Client: My target is the UPF0473 protein BT9727_4118 from Bacillus thuringiensis subsp. konkukian. How does my antibody Fv sit on it?

Target: MEENQITIVDEKGNEHLCEIIFTFDAEKFGKKSYVVFSPIGEVDEDGDQIYDAMAYEQNEEEGGTLLPIESEEEWEMVQEMFNTLADEQEAE

Starting design: VH: QVQLQQSGPRLVRPSQTLSLTCAISGDSITKTGVAWNWIRQSPSRGLEWLGYTSYKKKWRNDYAVSVKSRITVNPDTSRNQFTLQLNSVTPEDTALYYCARVTLSGVLDYWGQGTLVTVSS VL: QSALTQPASVSGSPGQSITISCTGTSSVIRLRPFVSWYQQHPDKAPKVLLYYNSKRPSGVSSRFSGSKSGNTASLTISGLQAEDQADYHCSSQKTVYKLVFGGGTKLTVL

Here is the predicted structure of the unmutated complex.
Amino acid sequence: MEENQITIVDEKGNEHLCEIIFTFDAEKFGKKSYVVFSPIGEVDEDGDQIYDAMAYEQNEEEGGTLLPIESEEEWEMVQEMFNTLADEQEAE
Amino acid sequence: QVQLQQSGPRLVRPSQTLSLTCAISGDSITKTGVAWNWIRQSPSRGLEWLGYTSYKKKWRNDYAVSVKSRITVNPDTSRNQFTLQLNSVTPEDTALYYCARVTLSGVLDYWGQGTLVTVSS
Amino acid sequence: QSALTQPASVSGSPGQSITISCTGTSSVIRLRPFVSWYQQHPDKAPKVLLYYNSKRPSGVSSRFSGSKSGNTASLTISGLQAEDQADYHCSSQKTVYKLVFGGGTKLTVL
Repeated sequence: MEENQITIVDEKGNEHLCEIIFTFDAEKFGKKSYVVFSPIGEVDEDGDQIYDAMAYEQNEEEGGTLLPIESEEEWEMVQEMFNTLADEQEAE
Repeated sequence: QVQLQQSGPRLVRPSQTLSLTCAISGDSITKTGVAWNWIRQSPSRGLEWLGYTSYKKKWRNDYAVSVKSRITVNPDTSRNQFTLQLNSVTPEDTALYYCARVTLSGVLDYWGQGTLVTVSS
Repeated sequence: QSALTQPASVSGSPGQSITISCTGTSSVIRLRPFVSWYQQHPDKAPKVLLYYNSKRPSGVSSRFSGSKSGNTASLTISGLQAEDQADYHCSSQKTVYKLVFGGGTKLTVL
């Protein structure tokens, strides 16, 4: 629905409307929240759905200033969460 | 020290099933946070990811769209190995096949020695 | 065609520096901030050369360096040596454990 959507601005300044797949909070790298999202209506060259993730500070509401995930440890945490939540959704 | 040792036939006739085995030493096939992959290489296509099996509470598999209807990757925990099964092969499946371990961040840190498989009459 | 574009070949003389690029060809939004590089000598399996865009495994010379800016990753080899003649592959992931490779770059040392 519209409340599960977010606009992401790429490195060239172009806007992409995305569906929010999930969010979660973590404290290991500061008090941060994470959003995993997929651009609506876009697929890669092989037809697979595209996913990406960004961080934002927990002291802001969702949809605050988005930050790239640049730490390898932080990225691995997000990938682990993605893998876990995808399994739970399939089990429905 | 992790090592991946491949085995299997090198010649397969068209329409048959290609089967390869990758034996793991120095690690467990049930290690979490990694996946066990098959990758192939041909002059016309370069390196091509085919699929994986991975364990976390249960086995999860996924495959490249190009082979998804014909491929199976199976773990064998009792022998600490995994297999590639590719059905209904054609000469376009001729390639050098590798098994490899991949991390959560997409790093292929251990590779098998490679098996050249020829699909020909 | 590959979702990651590499030049088909590059060449250099001993002692020079060369750079191999790896550029994404689809969406600028992706779940893959990290690129890995693999070196492959003839008749050998690929081996990881760089990971997380720029980190070197133990035993890889500091002559190999990497960076990523926007949608383009770069591998730079300084002080080119004859043994650097090989194929070089970039890789990224589409999602957890699913991978994509560049088309590969053949480096010739003249």

Consultant: All structures and binding effects here are predicted rather than measured. Numbering is sequential along each chain.

The Fv meets an acidic surface with basic side chains. VH K56 and R60 form salt bridges with target E80 and D87, VL K55 with target E72, and VL K94 with the target loop residues D44, D46 and D48. VL P33 and F34 rest against target W75, while VL V96 nestles against the helical target residues Q79, F82 and N83.

Client: What does R to H at position 30 of VL do?

Consultant: Predicted binding is about the same, so the starting design remains the parent, the best so far. In CDR-L1, arginine only grazes target D52, whereas the histidine's backbone hydrogen-bonds to it. Losing the salt bridge from VH R60 to target D87 may offset that.

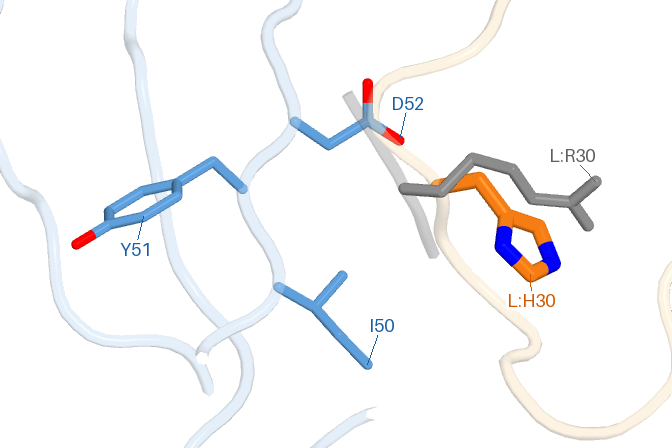
R to H at VL position 30, with the old side chain gray, the new one orange, and target I50, Y51 and D52 blue. Each close-up shows one of several predicted models, with close polar atoms joined by dashes; the text goes by what most predictions agree on, which may be fewer bonds.

Client: And S to Y at position 105 of VH?

Consultant: That is predicted to impair binding, so serine stays. This CDR-H3 residue lightly brushes target W75 and E76, and with tyrosine the complex cannot be placed reliably. The ring may be too bulky here.

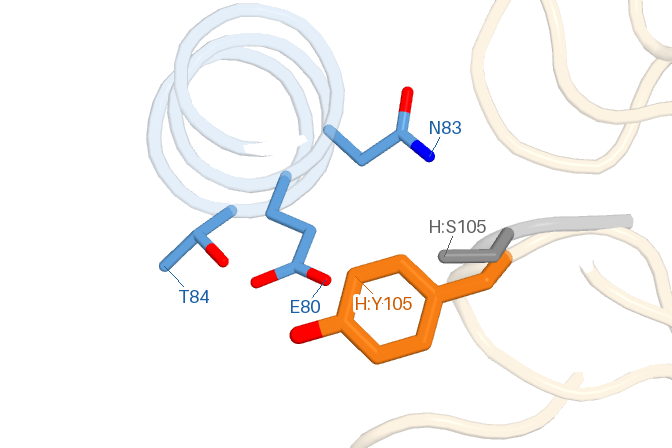
S to Y at VH position 105, with the old binder overlaid on the new pose, near target E80, N83 and T84.

Client: How about V to Y at position 28 of VL?

Consultant: The modelled interface improves, and this becomes the parent. Neither residue makes a lasting target contact from this CDR-L1 position in this round, so the contacts leave the gain unexplained.

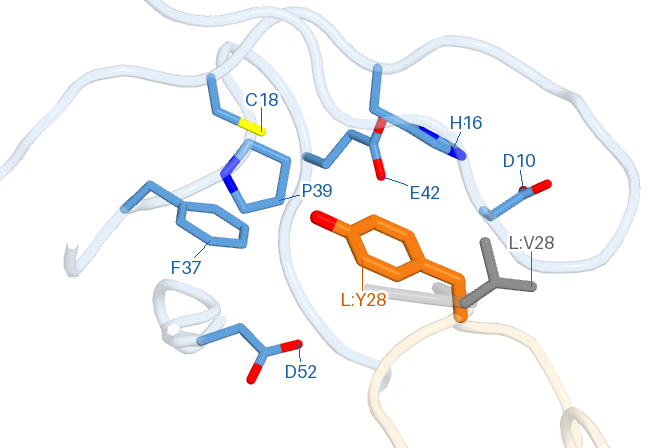
V to Y at VL position 28, with target residues including H16, P39, E42 and D52.

Client: What about G to R at position 33 of VH?

Consultant: Predicted binding is stronger, and the swap is kept. Glycine offers the target nothing from this spot in CDR-H1, while arginine forms salt bridges with target E76 and E80. A long, positive side chain plausibly suits these acids, which lie a helical turn apart.

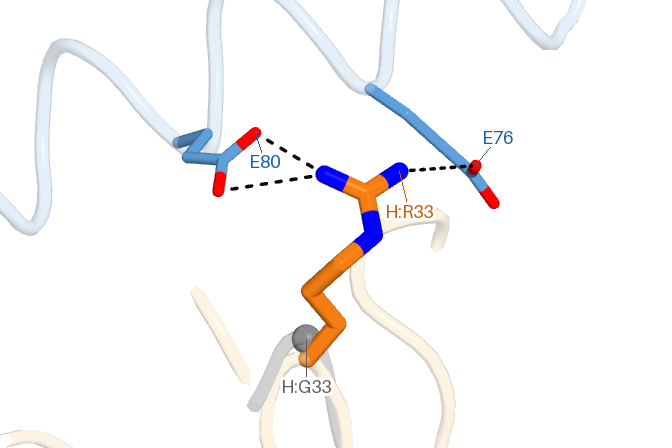
G to R at VH position 33, beside target E76 and E80.

Client: And K to N at position 58 of VH?

Consultant: The prediction hardly moves, and the parent stands. This CDR-H2 lysine pairs with target E90, while asparagine finds no regular partner. VH R60 picks up a salt bridge to that glutamate, which may compensate.

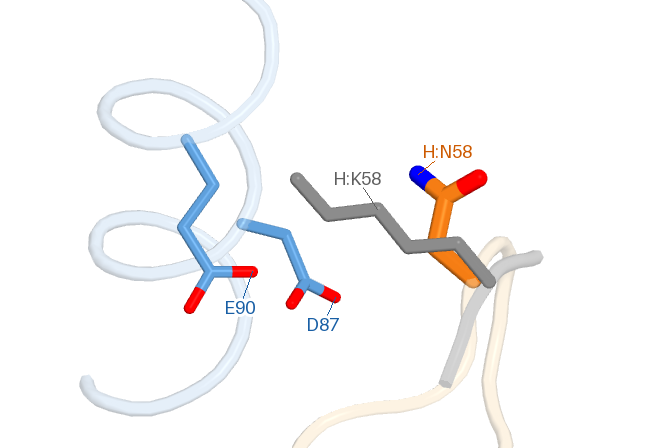
K to N at VH position 58, beside target D87 and E90.

Client: What happens with S to L at position 27 of VL?

Consultant: It comes out level in the prediction and is not adopted. Unlike serine, leucine leans on target I50, but neighbouring VL Y28 gives up its own contact there. It looks like an exchange of hydrophobic packing with little net gain.

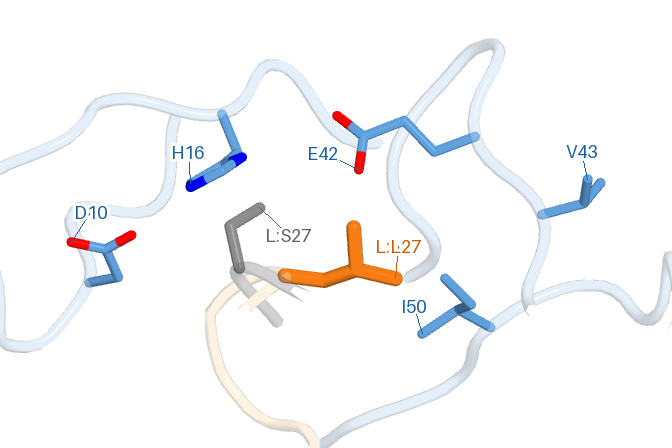
S to L at VL position 27, with target residues including E42, V43 and I50.

Client: And R to Y at position 32 of VL?

Consultant: The modelled interface deteriorates sharply, so the parent is unchanged. The CDR-L1 arginine merely skims target I50, Y51 and D52, and the tyrosine variant has no dependable pose. A rigid ring may fit poorly, though there are no contacts to confirm it.

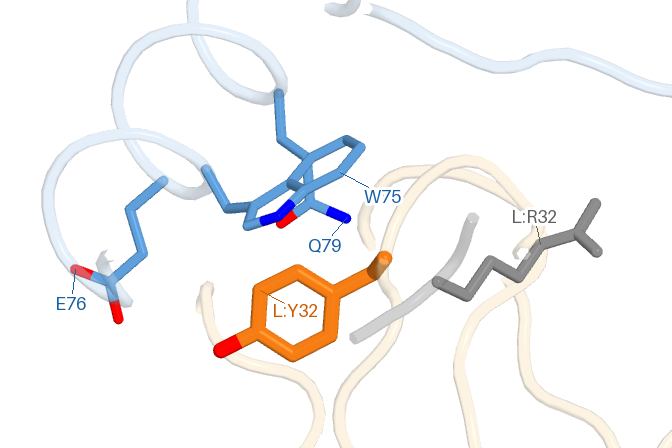
R to Y at VL position 32, with the old binder overlaid on the new pose, near target W75, E76 and Q79.

Client: What does K to G at position 56 of VH do?

Consultant: It is predicted to boost binding and is carried forward. The CDR-H2 lysine's hydrogen bond to target T84 disappears, and glycine makes no steady contact, but VH R33 now packs against target E80. Removing the lysine may ease crowding or repulsion near that arginine.

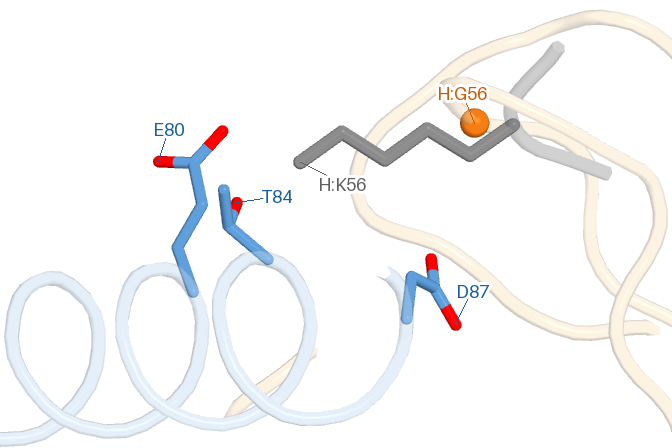
K to G at VH position 56, with target E80, T84 and D87.

Client: How about P to F at position 33 of VL?

Consultant: Predicted binding is essentially unchanged, so the parent keeps proline. Proline lies against target W75, whereas phenylalanine has no consistent contact and the Fv takes a different pose. That proline contact seems dispensable.

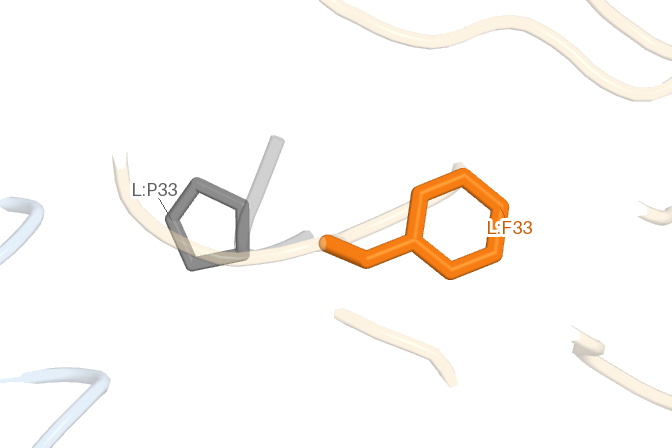
P to F at VL position 33, with the old binder overlaid on the new pose and no target residue near enough to draw.

Client: And R to S at position 32 of VL?

Consultant: This comes out ahead in the prediction and becomes the parent. Arginine only brushes target I50, and serine has no steady contact. The pose shifts, however, bringing hydrogen bonds from VH S105 to target E72 and from VL Y28 to target E45. Given the tyrosine result, a small residue here may let the Fv settle better.

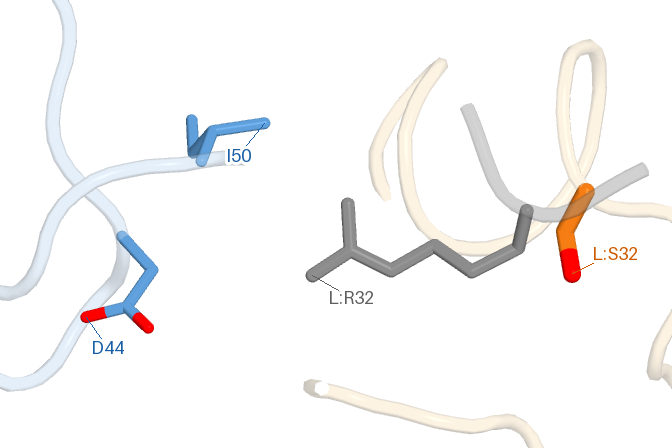
R to S at VL position 32, near target D44 and I50.

Client: What about R to K at position 33 of VH?

Consultant: Predicted binding is weaker, and the swap is set aside. Arginine bridges target E76 and E80, while lysine holds only E80. Since the charge is the same, arginine's reach and broader tip probably matter in this parent. VH K58 also loses its salt bridge to target E90.

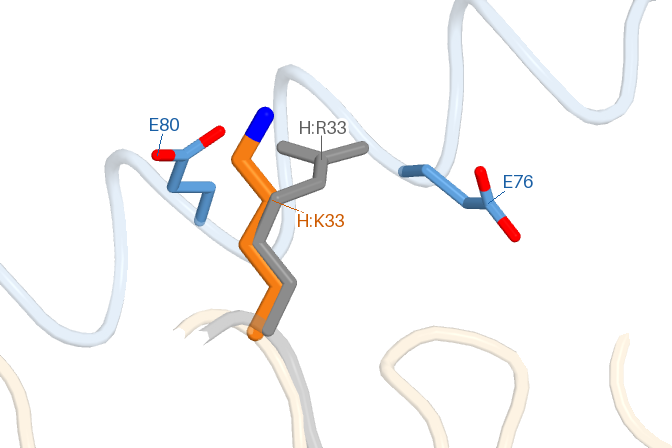
R to K at VH position 33, beside target E76 and E80.

Client: And K to H at position 58 of VH?

Consultant: The modelled interface is about as good as before, and lysine stays. Histidine gives up the packing against target D87 and the salt bridge to target E90. Added contacts from VH R60 to target N83 and D87 may cover the loss.

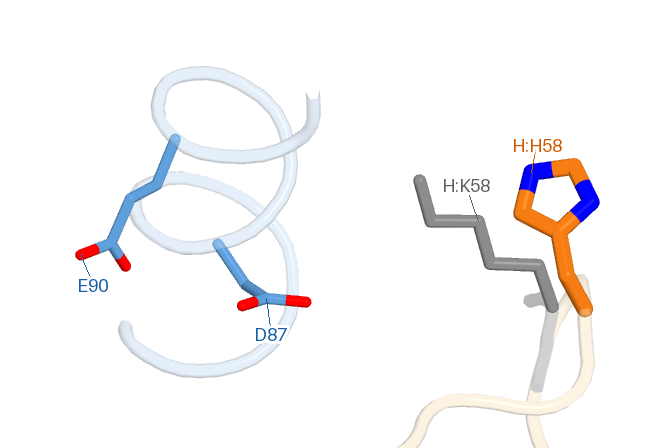
K to H at VH position 58, beside target D87 and E90.

Client: What does Y to V at position 28 of VL do?

Consultant: Restoring valine is predicted to diminish binding greatly, so tyrosine is retained. In this parent, tyrosine both packs against and hydrogen-bonds to target E45. Valine, shorter and without a hydroxyl, does neither. Distant contacts go too, including VH K58 with target E90, suggesting that tyrosine helps position the whole Fv.

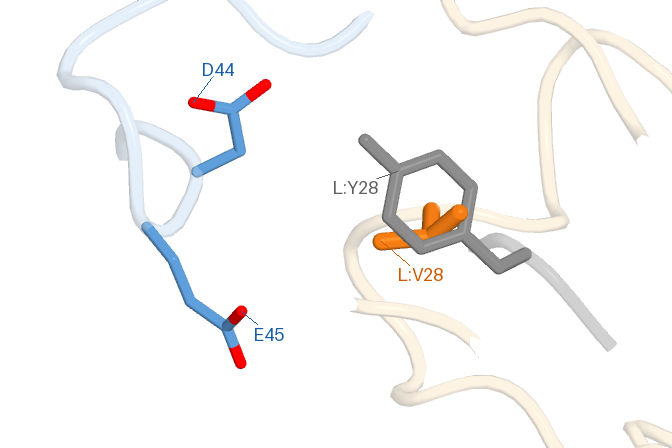
Y to V at VL position 28, near target D44 and E45.

Client: And F to Y at position 34 of VL?

Consultant: It falls far behind in the prediction and is dropped. The CDR-L1 phenylalanine sits against target W75 and Q79. Tyrosine keeps W75 but trades Q79 for target E72, hydrogen-bonding to its backbone, while VH S105 loses its hydrogen bond to that glutamate. Accommodating the hydroxyl may disturb the surrounding fit.

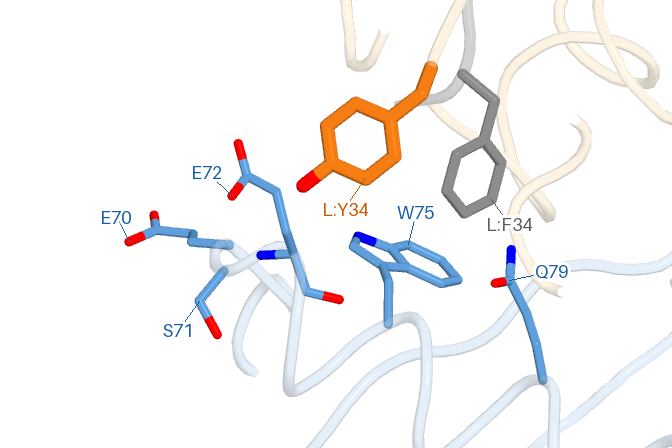
F to Y at VL position 34, with target residues including E72, W75 and Q79.

Client: How about R to M at position 60 of VH?

Consultant: Predicted binding is much weaker, so arginine remains. From CDR-H2, it packs against target N83, hydrogen-bonds to that residue's backbone and pairs with target D87. Methionine yields no trustworthy pose, probably because it offers length without the charge or hydrogen-bond donors.

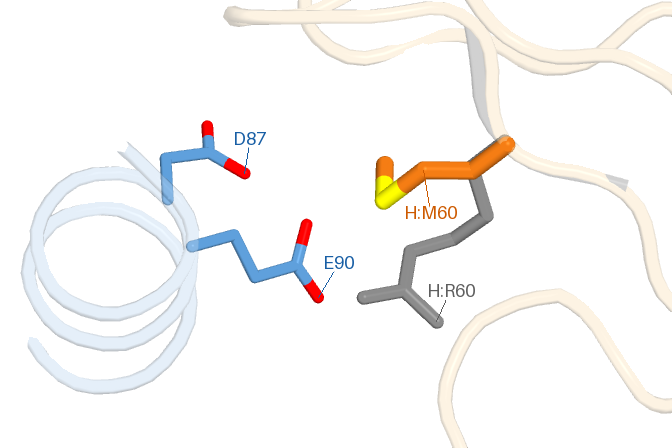
R to M at VH position 60, with the old binder overlaid on the new pose, near target D87 and E90.

Client: What about K to N at position 58 of VH, on the present parent?

Consultant: It probably comes out behind in the prediction, and is not kept. Asparagine hydrogen-bonds to the backbone of target D87, replacing lysine's packing there and its salt bridge to target E90. This time VH R60 does not take over that bridge and loses its own to target D87, which may explain the difference.

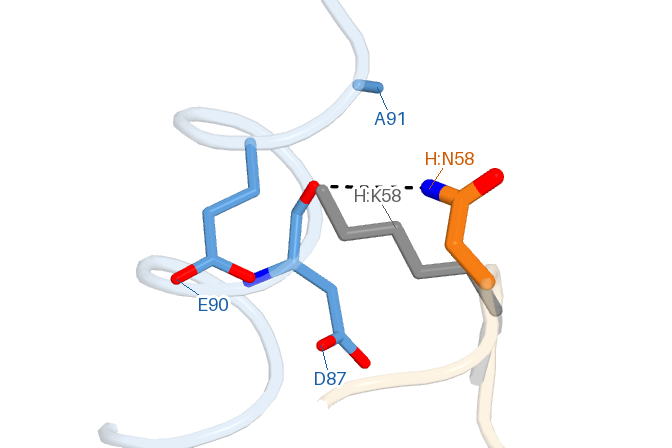
K to N at VH position 58, with target D87, E90 and A91.

Client: And V to Y at position 96 of VL?

Consultant: That is predicted to impair binding severely, and the parent stands. The CDR-L3 valine fits against target Q79, F82 and N83, whereas tyrosine leaves the pose uncertain. This patch of helix likely has room only for a compact side chain.

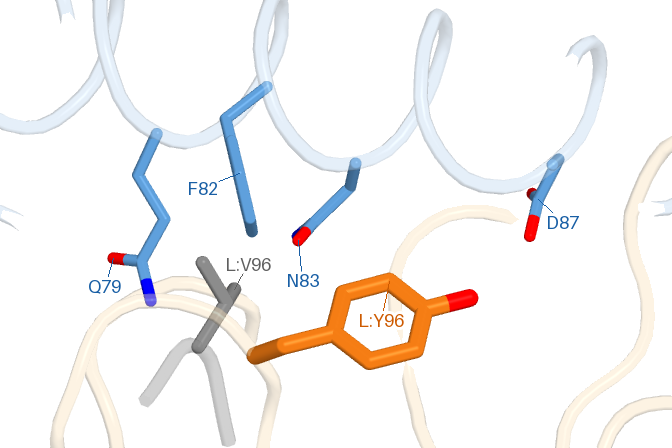
V to Y at VL position 96, with target Q79, F82, N83 and D87.

Client: What about R to K at position 33 of VH together with P to F at position 33 of VL?

Consultant: The modelled interface improves slightly, and both swaps are kept. Lysine retains the salt bridge to target E80 but not E76, and phenylalanine loses proline's contact with target W75. The pose shifts: VL T25 and S27 gain hydrogen bonds to target E45 and E42, and VL Y28 leaves target E45 and meets H16. Neither swap helped alone, so the gain may reflect a joint repositioning and cannot be assigned to either.

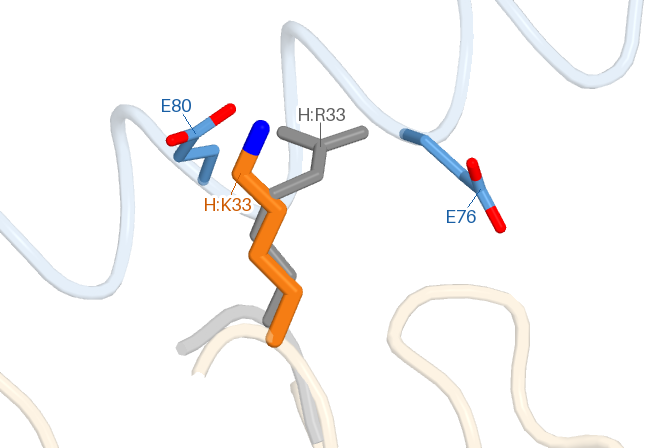
R to K at VH position 33, beside target E76 and E80.

Client: Which design is best overall?

Consultant: The one from that round, with far stronger predicted binding than the start. VH carries G to K at position 33 and K to G at position 56. VL carries V to Y at position 28, R to S at position 32 and P to F at position 33.

Final design: VH: QVQLQQSGPRLVRPSQTLSLTCAISGDSITKTKVAWNWIRQSPSRGLEWLGYTSYGKKWRNDYAVSVKSRITVNPDTSRNQFTLQLNSVTPEDTALYYCARVTLSGVLDYWGQGTLVTVSS VL: QSALTQPASVSGSPGQSITISCTGTSSYIRLSFFVSWYQQHPDKAPKVLLYYNSKRPSGVSSRFSGSKSGNTASLTISGLQAEDQADYHCSSQKTVYKLVFGGGTKLTVL

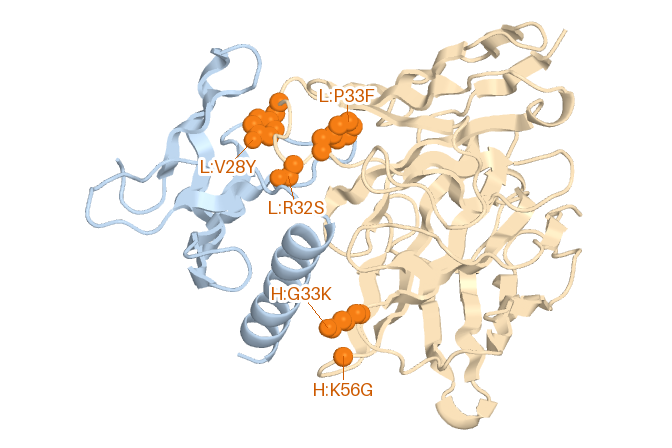
The whole final complex, with the target pale blue, the binder pale orange and side chains that differ from the start as orange spheres.

Client: So what does this target want from a binder?

Consultant: The predictions favor positive charges placed where they meet its acids. VH R60, facing target N83 and D87, has strong support, as does a basic residue at VH position 33 facing target E80. Arginine beats lysine there as a lone swap. VL K55 and K94 also form salt bridges, though neither is varied, while VH K58 is more negotiable.

For packing, they favor phenylalanine at VL position 34 against target W75, compact valine at VL position 96 against target F82, and tyrosine at VL position 28, which ends up against target H16, P39 and D52. Small residues suit VH positions 56 and 105 and VL position 32, where serine ends up hydrogen-bonding to target D52 and A53.

They argue against tyrosine at VH position 105 or VL positions 32, 34 and 96, and against trading VH R60 for methionine. Even on this acidic target, a basic residue without a steady salt bridge can be worth replacing with something small.